The target is an alpha/beta hydrolase fold protein from an unclassified Ruminococcus.

Target sequence: MKDGITKQYAVDEVKDTVKYMSNNADEYGIDSDNIFILGYSAGGYHAMAAALQLHKEGINVSGQILCYPFISDISEQYSELTDEQKKTIPPALFILAGDEPIGKGSPEYKSALDDNGIPTELITYDGALHGFIEENNPEYDKLHFHDSKSPEQEKMAGQTEDDIYAWIDKIIND

Starting nanobody, numbered sequentially along the chain: QVQLVETGGGLVQPGGSLRLSCTASGFTFEIIFMTWYRQAPGKQRELVAVIYTGNDETNYTDSVRGRFTISRDNTKNMVYLQMNSLKPEDTAVYYCNVNDSPSWGQGTQVTVSS

Folding the sequences together gives this model.
């Protein structure tokens, strides 16, 4: 059966949200020059795909925060950009949870971005479980997708949030 | 509502093999990856294998790489885990998932004892 939400539909929702926030920045008190996107797991794929598609349309977010993202065909989409577009993709922060299998695709994509001079960082949290950030965020206490909630995971999630904010500050102040 | 049914677990000696199966139903989204997790006694559930439906690429944690093989049947929304060279450390309840949905099955117990 082919009922249900396609992955492009989810990507389109991210793109529409970015366009809406950019177009209505003054009304909401948002700095349209400092919009970041963040995605976890499959949402990391949606975030990356949205950033690339918006970039082809001339719309740029300030950065991408990619937590154990599902890579899939992102490298192919990137390779289809012009040389100028490849060099101007928004900066990316990759957050990986230990050696879990989904995160193992990120180093290859990061390498492609690095080869084109895109600012990237990749931080691996040894001992972290897939989903540790979103499942240990107090604002999302009702999320239980991966059963990764614990005091040890919560401490690492807090450290990761600090690292994310530090990275954002670096990007904004560059 | 996603429904996941795992089968194929059992008791096996070290060095033995088992093949786990999982049927997924009730989902309203395009499946883009399928996973196997395991939960050992006293531990949290951990992701051990993934298969991407677009190109059937696979990845594994280092502790199972070379011993476990994830695969799927494109026509039946089924995912499998072939487990070879089993070790006592592989003892756990094994769970499948699709797109990391919030739903979980009851899992299937794998026990490796000497």
């Amino acid at each position: 059966m082919k009922d249900g939400i396609t992955k492009q539909y989810a990507v389109d929702e991210v793109k529409d949200t970015v366009k809406y926030m950019s177009n209505n920045a003054d009304e909401y008190g948002i700095d349209s020059d400092n919009i970041f996107i963040l995605g976890y797991s499959a949402g990391g794929y949606h975030a990356m795909a949205a950033a690339l598609q918006l970039h082809k349309e001339g719309i740029n977010v300030s950065g991408q925060i990619l937590c154990y993202p599902f890579i899939s065909d992102i490298s192919e989409q990137y390779s289809e950009l012009t040389d100028e577009q490849k060099k101007t993709i928004p900066p990316a922060l990759f957050i990986l949870a230990g050696d879990e299998p989904i995160g193992k695709g990120s180093p290859e994509y990061k390498s492609a971005l690095d080869d084109n001079g895109i600012p990237t960082e990749l931080i691996t949290y040894d001992g972290a479980l897939h989903g540790f950030i979103e499942e240990n965020n107090p604002e999302y206490d009702k999320l239980h997708f991966h059963d990764s909630k614990s005091p040890e995971q919560e401490k690492m999630a807090g450290q990761t949030e600090d690292d994310i904010y530090a990275w954002i500050d670096k990007i904004i102040n560059d | 509502q996603v429904q996941l049914v795992e089968t194929g677990g059992g008791l096996v000696q070290p060095g033995g093999s088992l093949r786990l199966s999982c049927t997924a139903s009730g989902f309203t989204f395009e499946i883009i990856f399928m996973t196997w997790y395991r939960q050992a006694p006293g531990k949290q559930r951990e992701l051990v294998a993934v298969i991407y439906t677009g190109n059937d690429e696979t990845n594994y944690t280092d502790s199972v790489r070379g011993r476990f093989t994830i695969s799927r049947d494109n026509t039946k929304n089924m995912v499998y885990l072939q487990m070879n060279s089993l070790k006592p450390e592989d003892t756990a309840v094994y769970y499948c998932n699709v797109n990391d949905s919030p739903s979980w099955g009851q899992g299937t117990q794998v026990t490796v004892s000497s």

All structures and outcomes described here are computational predictions, and none has been confirmed by experiment.

Variant 1 combines I32N in CDR1 with D100Y in CDR3. In the starting design, Ile32 rests against target Lys7 and Phe70, while Asp100 hydrogen-bonds to target Ser41, His130 and His146. The variant scores far below the starting design, which remains the current lead. No reliable binding mode emerges, so the new residues cannot be assigned contacts. Losing a hydrophobic contact and crowding a polar site with an aromatic ring are both plausible costs, but they cannot be separated here.

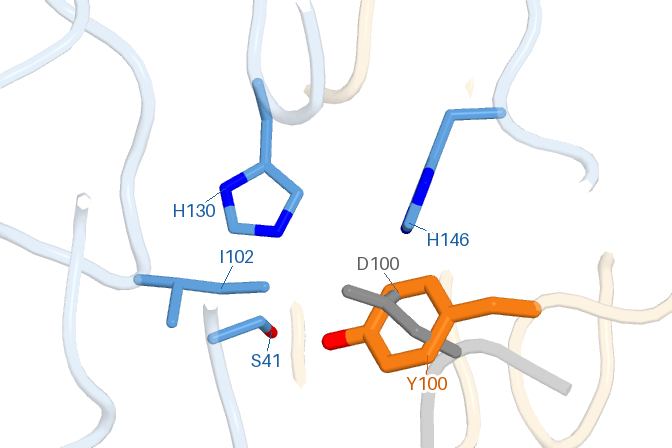
D100Y beside target Ser41, Ile102, His130 and His146, with the old side chain in gray, the new one in orange and target residues in blue. Throughout, dashed lines are the polar contacts of just the one model drawn; only those that persist from model to model count as bonds in the text.

Variant 2 pairs I32Q with N59Y. Ile32 contacts target Lys7 and Phe70, and Asn59, in CDR2, lies against target Pro101 and Lys104. In silico, the pair underperforms the current lead by a wide margin. Again the nanobody cannot be placed with confidence. Both variants so far put a polar amide at position 32, which may suit target Phe70 poorly, although each has a second mutation that could be responsible.

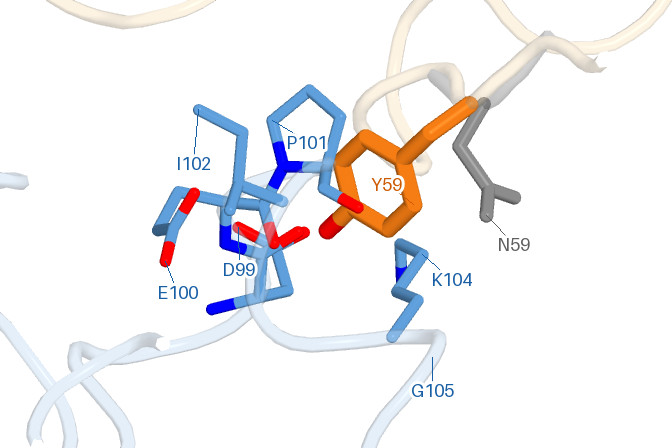
N59Y near target Asp99, Glu100, Pro101, Ile102, Lys104 and Gly105, with the variant superposed on the earlier design's pose.

Variant 3 carries E30S in CDR1. Glu30 forms a main-chain hydrogen bond with target Ile5 and also bonds to the backbone of target Lys7. This variant scores below the current lead. Ser30 touches target Thr6 but keeps neither bond. The binder also loses the bonds from Thr28 to target Ile5 and from framework Gln44 to target Asp147, while Asn59 gains one to the backbone of target Pro101. Serine is probably too short to replace glutamate as a link to the target's N-terminal segment.

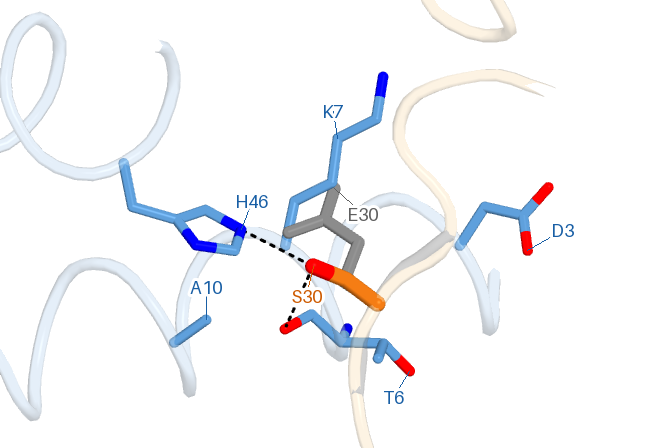
E30S with target Asp3, Thr6, Lys7, Ala10 and His46, with the old binder superposed on the new pose.

Variant 4 introduces E30L at the same glutamate, which bonds to the main chain of target Ile5 and Lys7. It underperforms the current lead in silico. The predicted pose is too uncertain for contacts to be read. Leucine has more bulk than serine but no hydrogen-bonding group in its side chain, so the two results suggest that position 30 needs both reach and a polar tip.

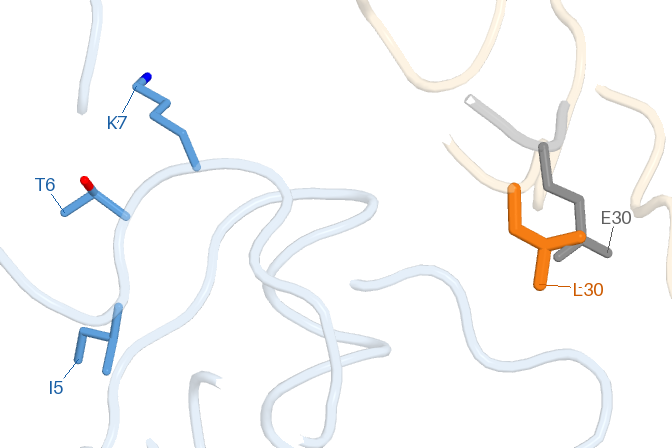
E30L alongside target Ile5, Thr6 and Lys7.

Variant 5 makes the single mutation I32F, replacing the isoleucine that sits against target Lys7 and Phe70. The result falls far below the current lead. No dependable complex is predicted. Hydrophobicity alone is evidently insufficient here, and a rigid aromatic ring may be too large for the space that isoleucine occupies.

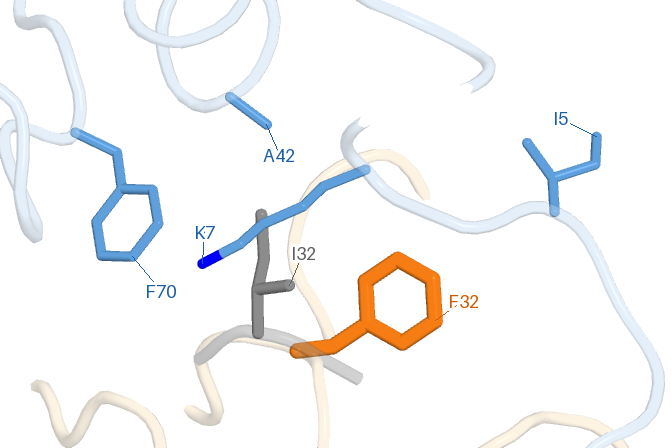
I32F among target Ile5, Lys7, Ala42 and Phe70, with the variant overlaid on the earlier design's pose.

Variant 6 combines T28S in CDR1 with N59F. Thr28 makes a backbone hydrogen bond with target Ile5, and Asn59 contacts target Pro101 and Lys104. The combination scores below the current lead. Its position on the target is unresolved. Serine can in principle make the same backbone bond as threonine, which casts some suspicion on the aromatic ring at position 59, but neither mutation is tested alone.

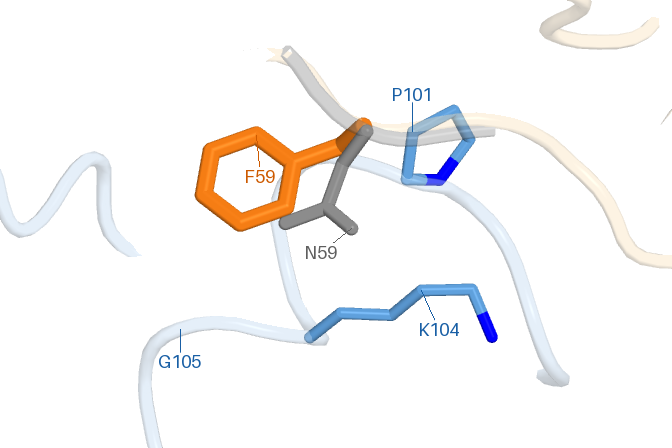
N59F near target Pro101, Lys104 and Gly105, with the variant overlaid on the earlier design's pose.

Variant 7 joins I32P to Y52F in CDR2. Both original residues contact target Phe70, and Ile32 also reaches target Lys7. The variant outperforms the starting design in silico and becomes the current lead. Pro32 and Phe52 both remain against target Phe70, and framework Thr61 now meets target Asp99. The backbone bond of Thr28 shifts from target Ile5 to Gly4, while Phe33 loses target Ala42 and Trp104 loses target Phe145. Proline may stiffen CDR1, and removing the tyrosine hydroxyl may suit the nonpolar surroundings, but the contacts do not clearly explain the gain.

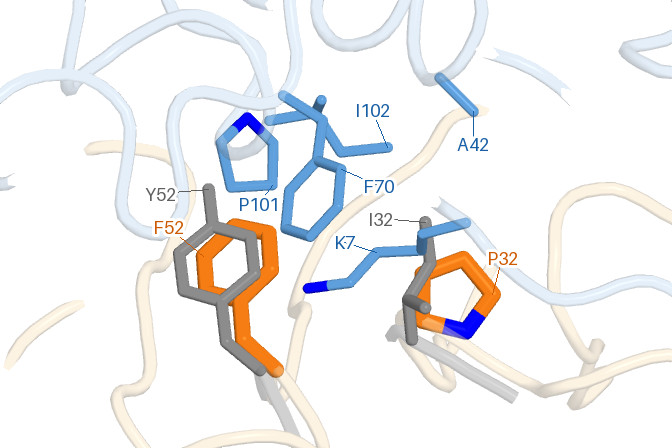
I32P and Y52F with target Lys7, Ala42, Phe70, Pro101 and Ile102.

Variant 8 carries T28N and P32F. In the current lead, Thr28 bonds through its backbone to target Gly4, and Pro32 touches target Phe70. This pair scores below the lead. Neither new residue holds a consistent contact with the target. Glu30 loses its bonds to target Ile5 and Lys7, and Asp100 loses its bond to target His130, although Asn59 gains one to target Pro101. CDR1 appears to pull away, consistent with the earlier result for phenylalanine at position 32, though T28N may contribute.

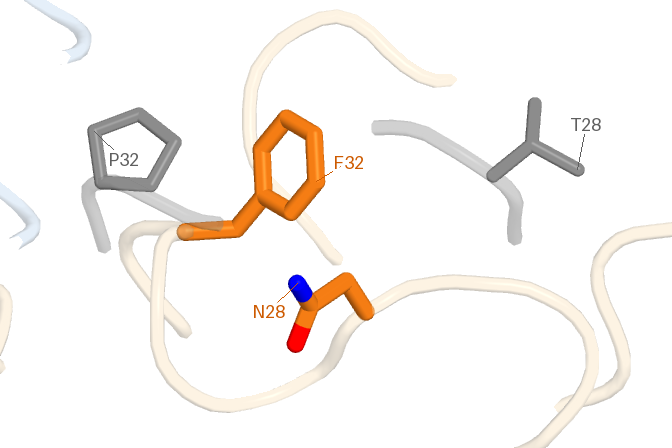
T28N and P32F, with the old binder superposed on the new pose and no target residue near enough to be drawn.

Variant 9 introduces F52K, replacing the ring that leans on target Phe70. It underperforms the current lead heavily in silico. The prediction settles on no trustworthy pose. A likely cost is placing a charged amine beside the hydrophobic surface of target Phe70 and Ile102, where it would shed water without an obvious partner.

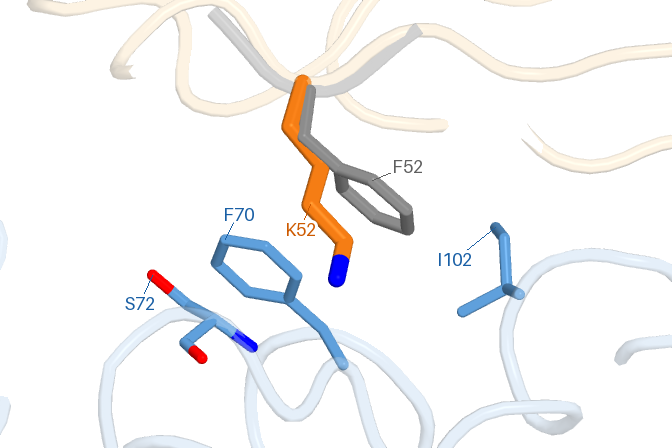
F52K near target Phe70, Ser72 and Ile102, with the variant superposed on the earlier design's pose.

Variant 10 carries P32L, at the proline that contacts target Phe70. It scores about level with the current lead, which therefore keeps its proline. Leu32 reaches both target Lys7 and Phe70, Phe33 regains target Ala42, and Gln44 gains contact and a hydrogen bond with target Ser148. Thr28, however, loses its bond to target Gly4. Leucine seems to fit, but in this background its added contacts bring no net benefit.

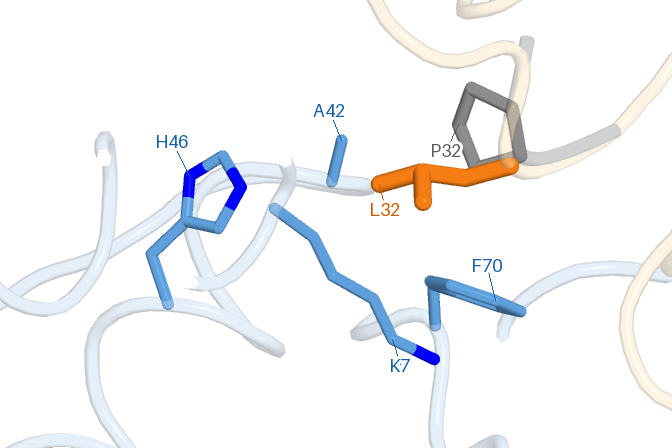
P32L with target Lys7, Ala42, His46 and Phe70.

Variant 11 combines E30G and F33I in CDR1. Glu30 bonds to target Ile5 and Lys7 and lies against Thr6, while Phe33 contacts target Phe70 and Ile102. The variant scores below the current lead. Gly30 only grazes target Asp3, and Ile33 keeps just a faint contact with target Ile102. The bonds from Thr28 to target Gly4 and from Asp100 to target His130 also disappear. Shrinking both side chains probably loosens the N-terminal attachment and the hydrophobic contact together, with the share of each unknown.

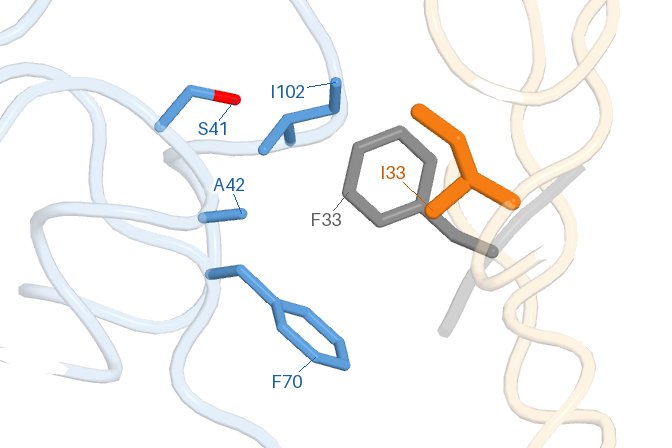
F33I with target Ser41, Ala42, Phe70 and Ile102.

Variant 12 pairs F29W in CDR1 with F52G. Phe29 makes only marginal contact with target Gly4 and Ile5, and Phe52 rests on target Phe70. In silico this variant outperforms the current lead and replaces it. The new residues themselves contribute little contact: Trp29 brushes target Met1 and Ile5, and Gly52 scarcely meets target Phe70. Elsewhere, Glu30 settles against target Lys7, Phe33 regains target Ala42, and Glu57 bonds to the backbone of target Ser72. Pro32 loosens from target Phe70, and the bonds from Thr28 to target Gly4 and from Gln44 to target Ser150 are lost. The gain may come from a reseating of the loops, and cannot be credited to either mutation. A ring at position 52 is evidently dispensable here, so the earlier lysine result more likely reflects the lysine itself than the missing ring.

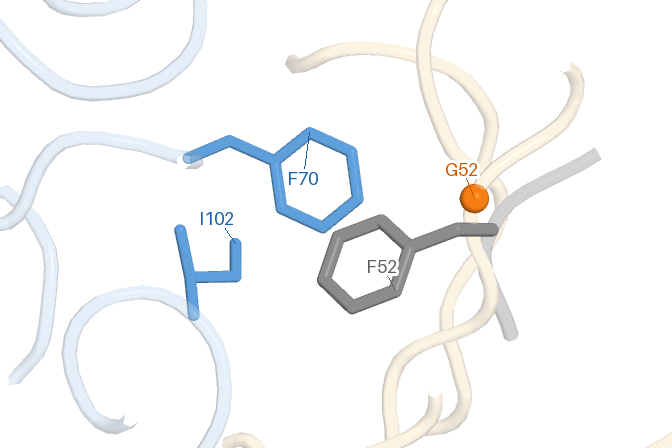
F52G beside target Phe70 and Ile102.

Variant 13 carries W29G and D100F. In the current lead's model, Trp29 lightly touches target Met1 and Ile5, and Asp100 has only slight contact with target Ala42 and Phe145. The variant underperforms the lead in silico. Phe100 lies against target Ile102, His130 and His146, and Thr61 meets target Asp99. Gly29, however, hardly reaches target Lys2, Glu30 loses its packing with target Thr6 and Lys7, and Phe33 loses target Ala42. The new aromatic contacts apparently fail to offset a looser CDR1, a loosening that either mutation could cause.

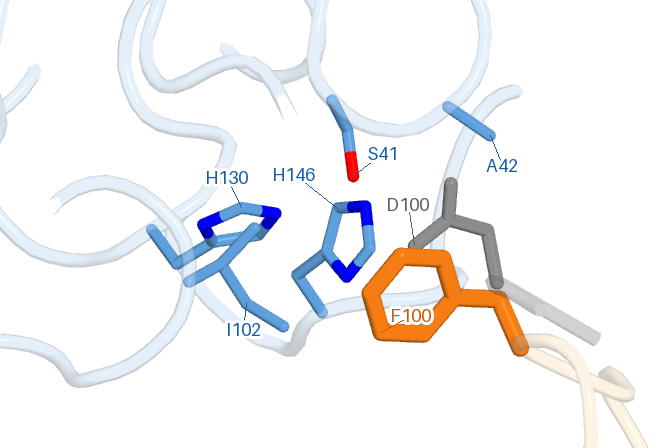
D100F among target Ser41, Ala42, Ile102, His130 and His146.

Variant 14 introduces V50K in CDR2, where valine nestles against target Phe70, Pro101 and Ile102. It scores far below the current lead. No credible docked arrangement is obtained. These target residues are all nonpolar, and a long, charged side chain would probably be both crowded and poorly solvated among them.

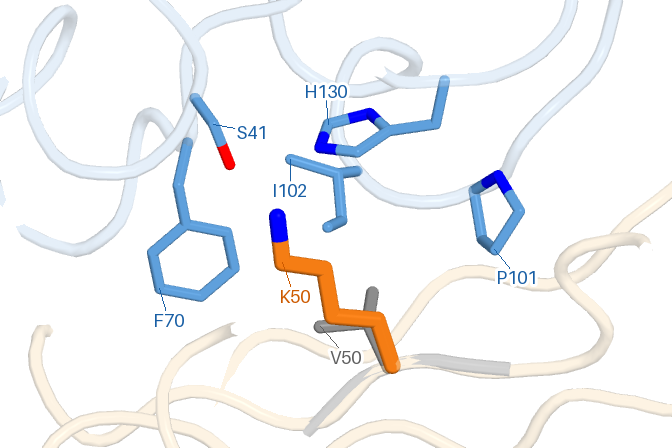
V50K near target Ser41, Phe70, Pro101, Ile102 and His130, with the variant overlaid on the earlier design's pose.

Variant 15 carries P32L, now alongside Trp29 and Gly52. Pro32 here only skims target Lys7, Ala42 and Phe70. The variant scores above the current lead and takes its place. Leu32 fits against all of these residues and extends to target Tyr45 and His46. Asp100 recovers its hydrogen bond to target His130 and Thr61 contacts target Asp99, while Glu57 loses its bond to target Ser72. Leucine appears to fill a hollow that proline leaves partly empty, without the bulk of phenylalanine. Since the same mutation was neutral in variant 10, its benefit seems to depend on the changes at position 29, position 52 or both.

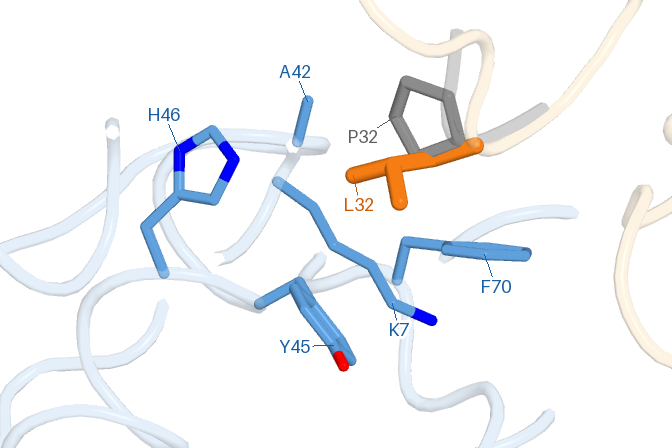
P32L among target Lys7, Ala42, Tyr45, His46 and Phe70.

Variant 16 combines W29I with P102S in CDR3. Trp29 now lies against target Ile5, and Pro102 against target Phe145. The pair underperforms the current lead by a large margin in silico. Ile29 and Ser102 keep those same partners, but Thr28 loses its backbone bond to target Ile5, Glu30 loses target Met1, and Leu32 loses target Phe70. Tryptophan may help to position CDR1, or proline may hold CDR3 in shape, although the direct contacts do not account for so large a drop.

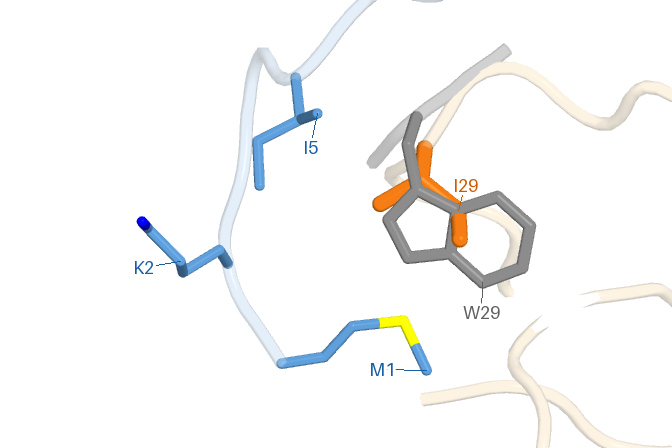
W29I with target Met1, Lys2 and Ile5.

Variant 17 introduces T35W at the end of CDR1, where threonine only just reaches target Ile102. It scores far below the current lead. Trp35 gains contact with target His146, but Asp100 loses its bond to target His130, Thr28 its bond to target Ile5, and Glu30 its contact with target Met1. The large indole probably acts as a wedge, disturbing contacts both nearby and farther along CDR1.

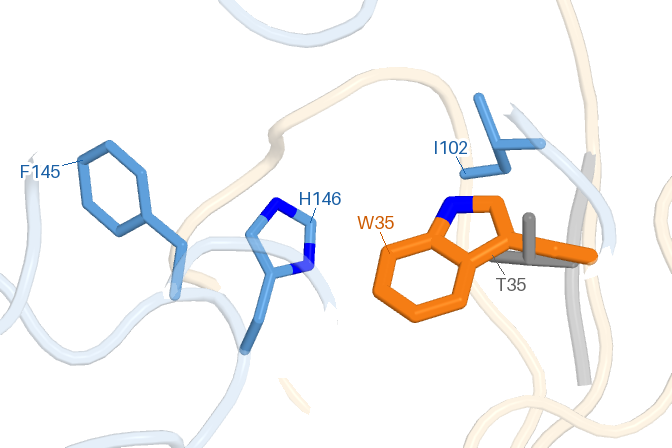
T35W with target Ile102, Phe145 and His146.

The best design overall is variant 15, which differs from the starting nanobody by F29W, I32L and Y52G. It scores far above the start, and its interface is predicted with confidence.

Final sequence: QVQLVETGGGLVQPGGSLRLSCTASGFTWEILFMTWYRQAPGKQRELVAVIGTGNDETNYTDSVRGRFTISRDNTKNMVYLQMNSLKPEDTAVYYCNVNDSPSWGQGTQVTVSS

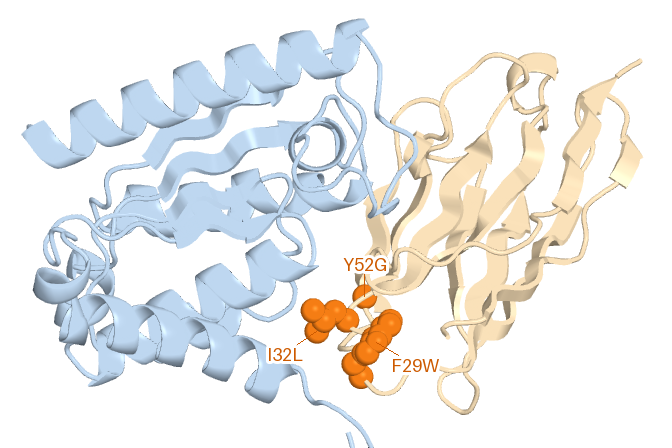
The final complex, with the target in pale blue, the binder in pale orange and the side chains that differ from the start as orange spheres.

The predictions favor a binder that covers the hydrophobic surface around target Ala42, Phe70, Pro101 and Ile102 with well-fitted nonpolar side chains. Leu32, Phe33 and Val50 do this, helped by framework Leu47. Position 32 does best with leucine when Trp29 and Gly52 are present, and position 52 need not supply a contact. Along the target's N-terminal segment, the models favor backbone bonds from binder positions 28 and 30 to Ile5, with Trp29 alongside and a glutamate at position 30 to reach the backbone of Lys7.

The remaining contacts are less well tested. Binder Asp100 bonds to target Ser41 and His130, Pro102 meets target Phe145, and Asn59 lies against target Pro101 and Lys104. In the framework, Tyr37 bonds to target His146, Gln44 bonds to the backbone of target Asp147 and Lys149, and Asp62 forms a salt bridge with target Lys104.

The predictions disfavor lysine at binder positions 50 and 52, phenylalanine at 32, tryptophan at 35, and serine or leucine in place of Glu30. Polar amides at 32, aromatic rings at 59 or 100, and smaller residues at 29 or 33 also fare poorly, though only in combination with other mutations. Throughout, a new contact is a poor guide to predicted binding if it comes at the expense of the CDR1 attachment.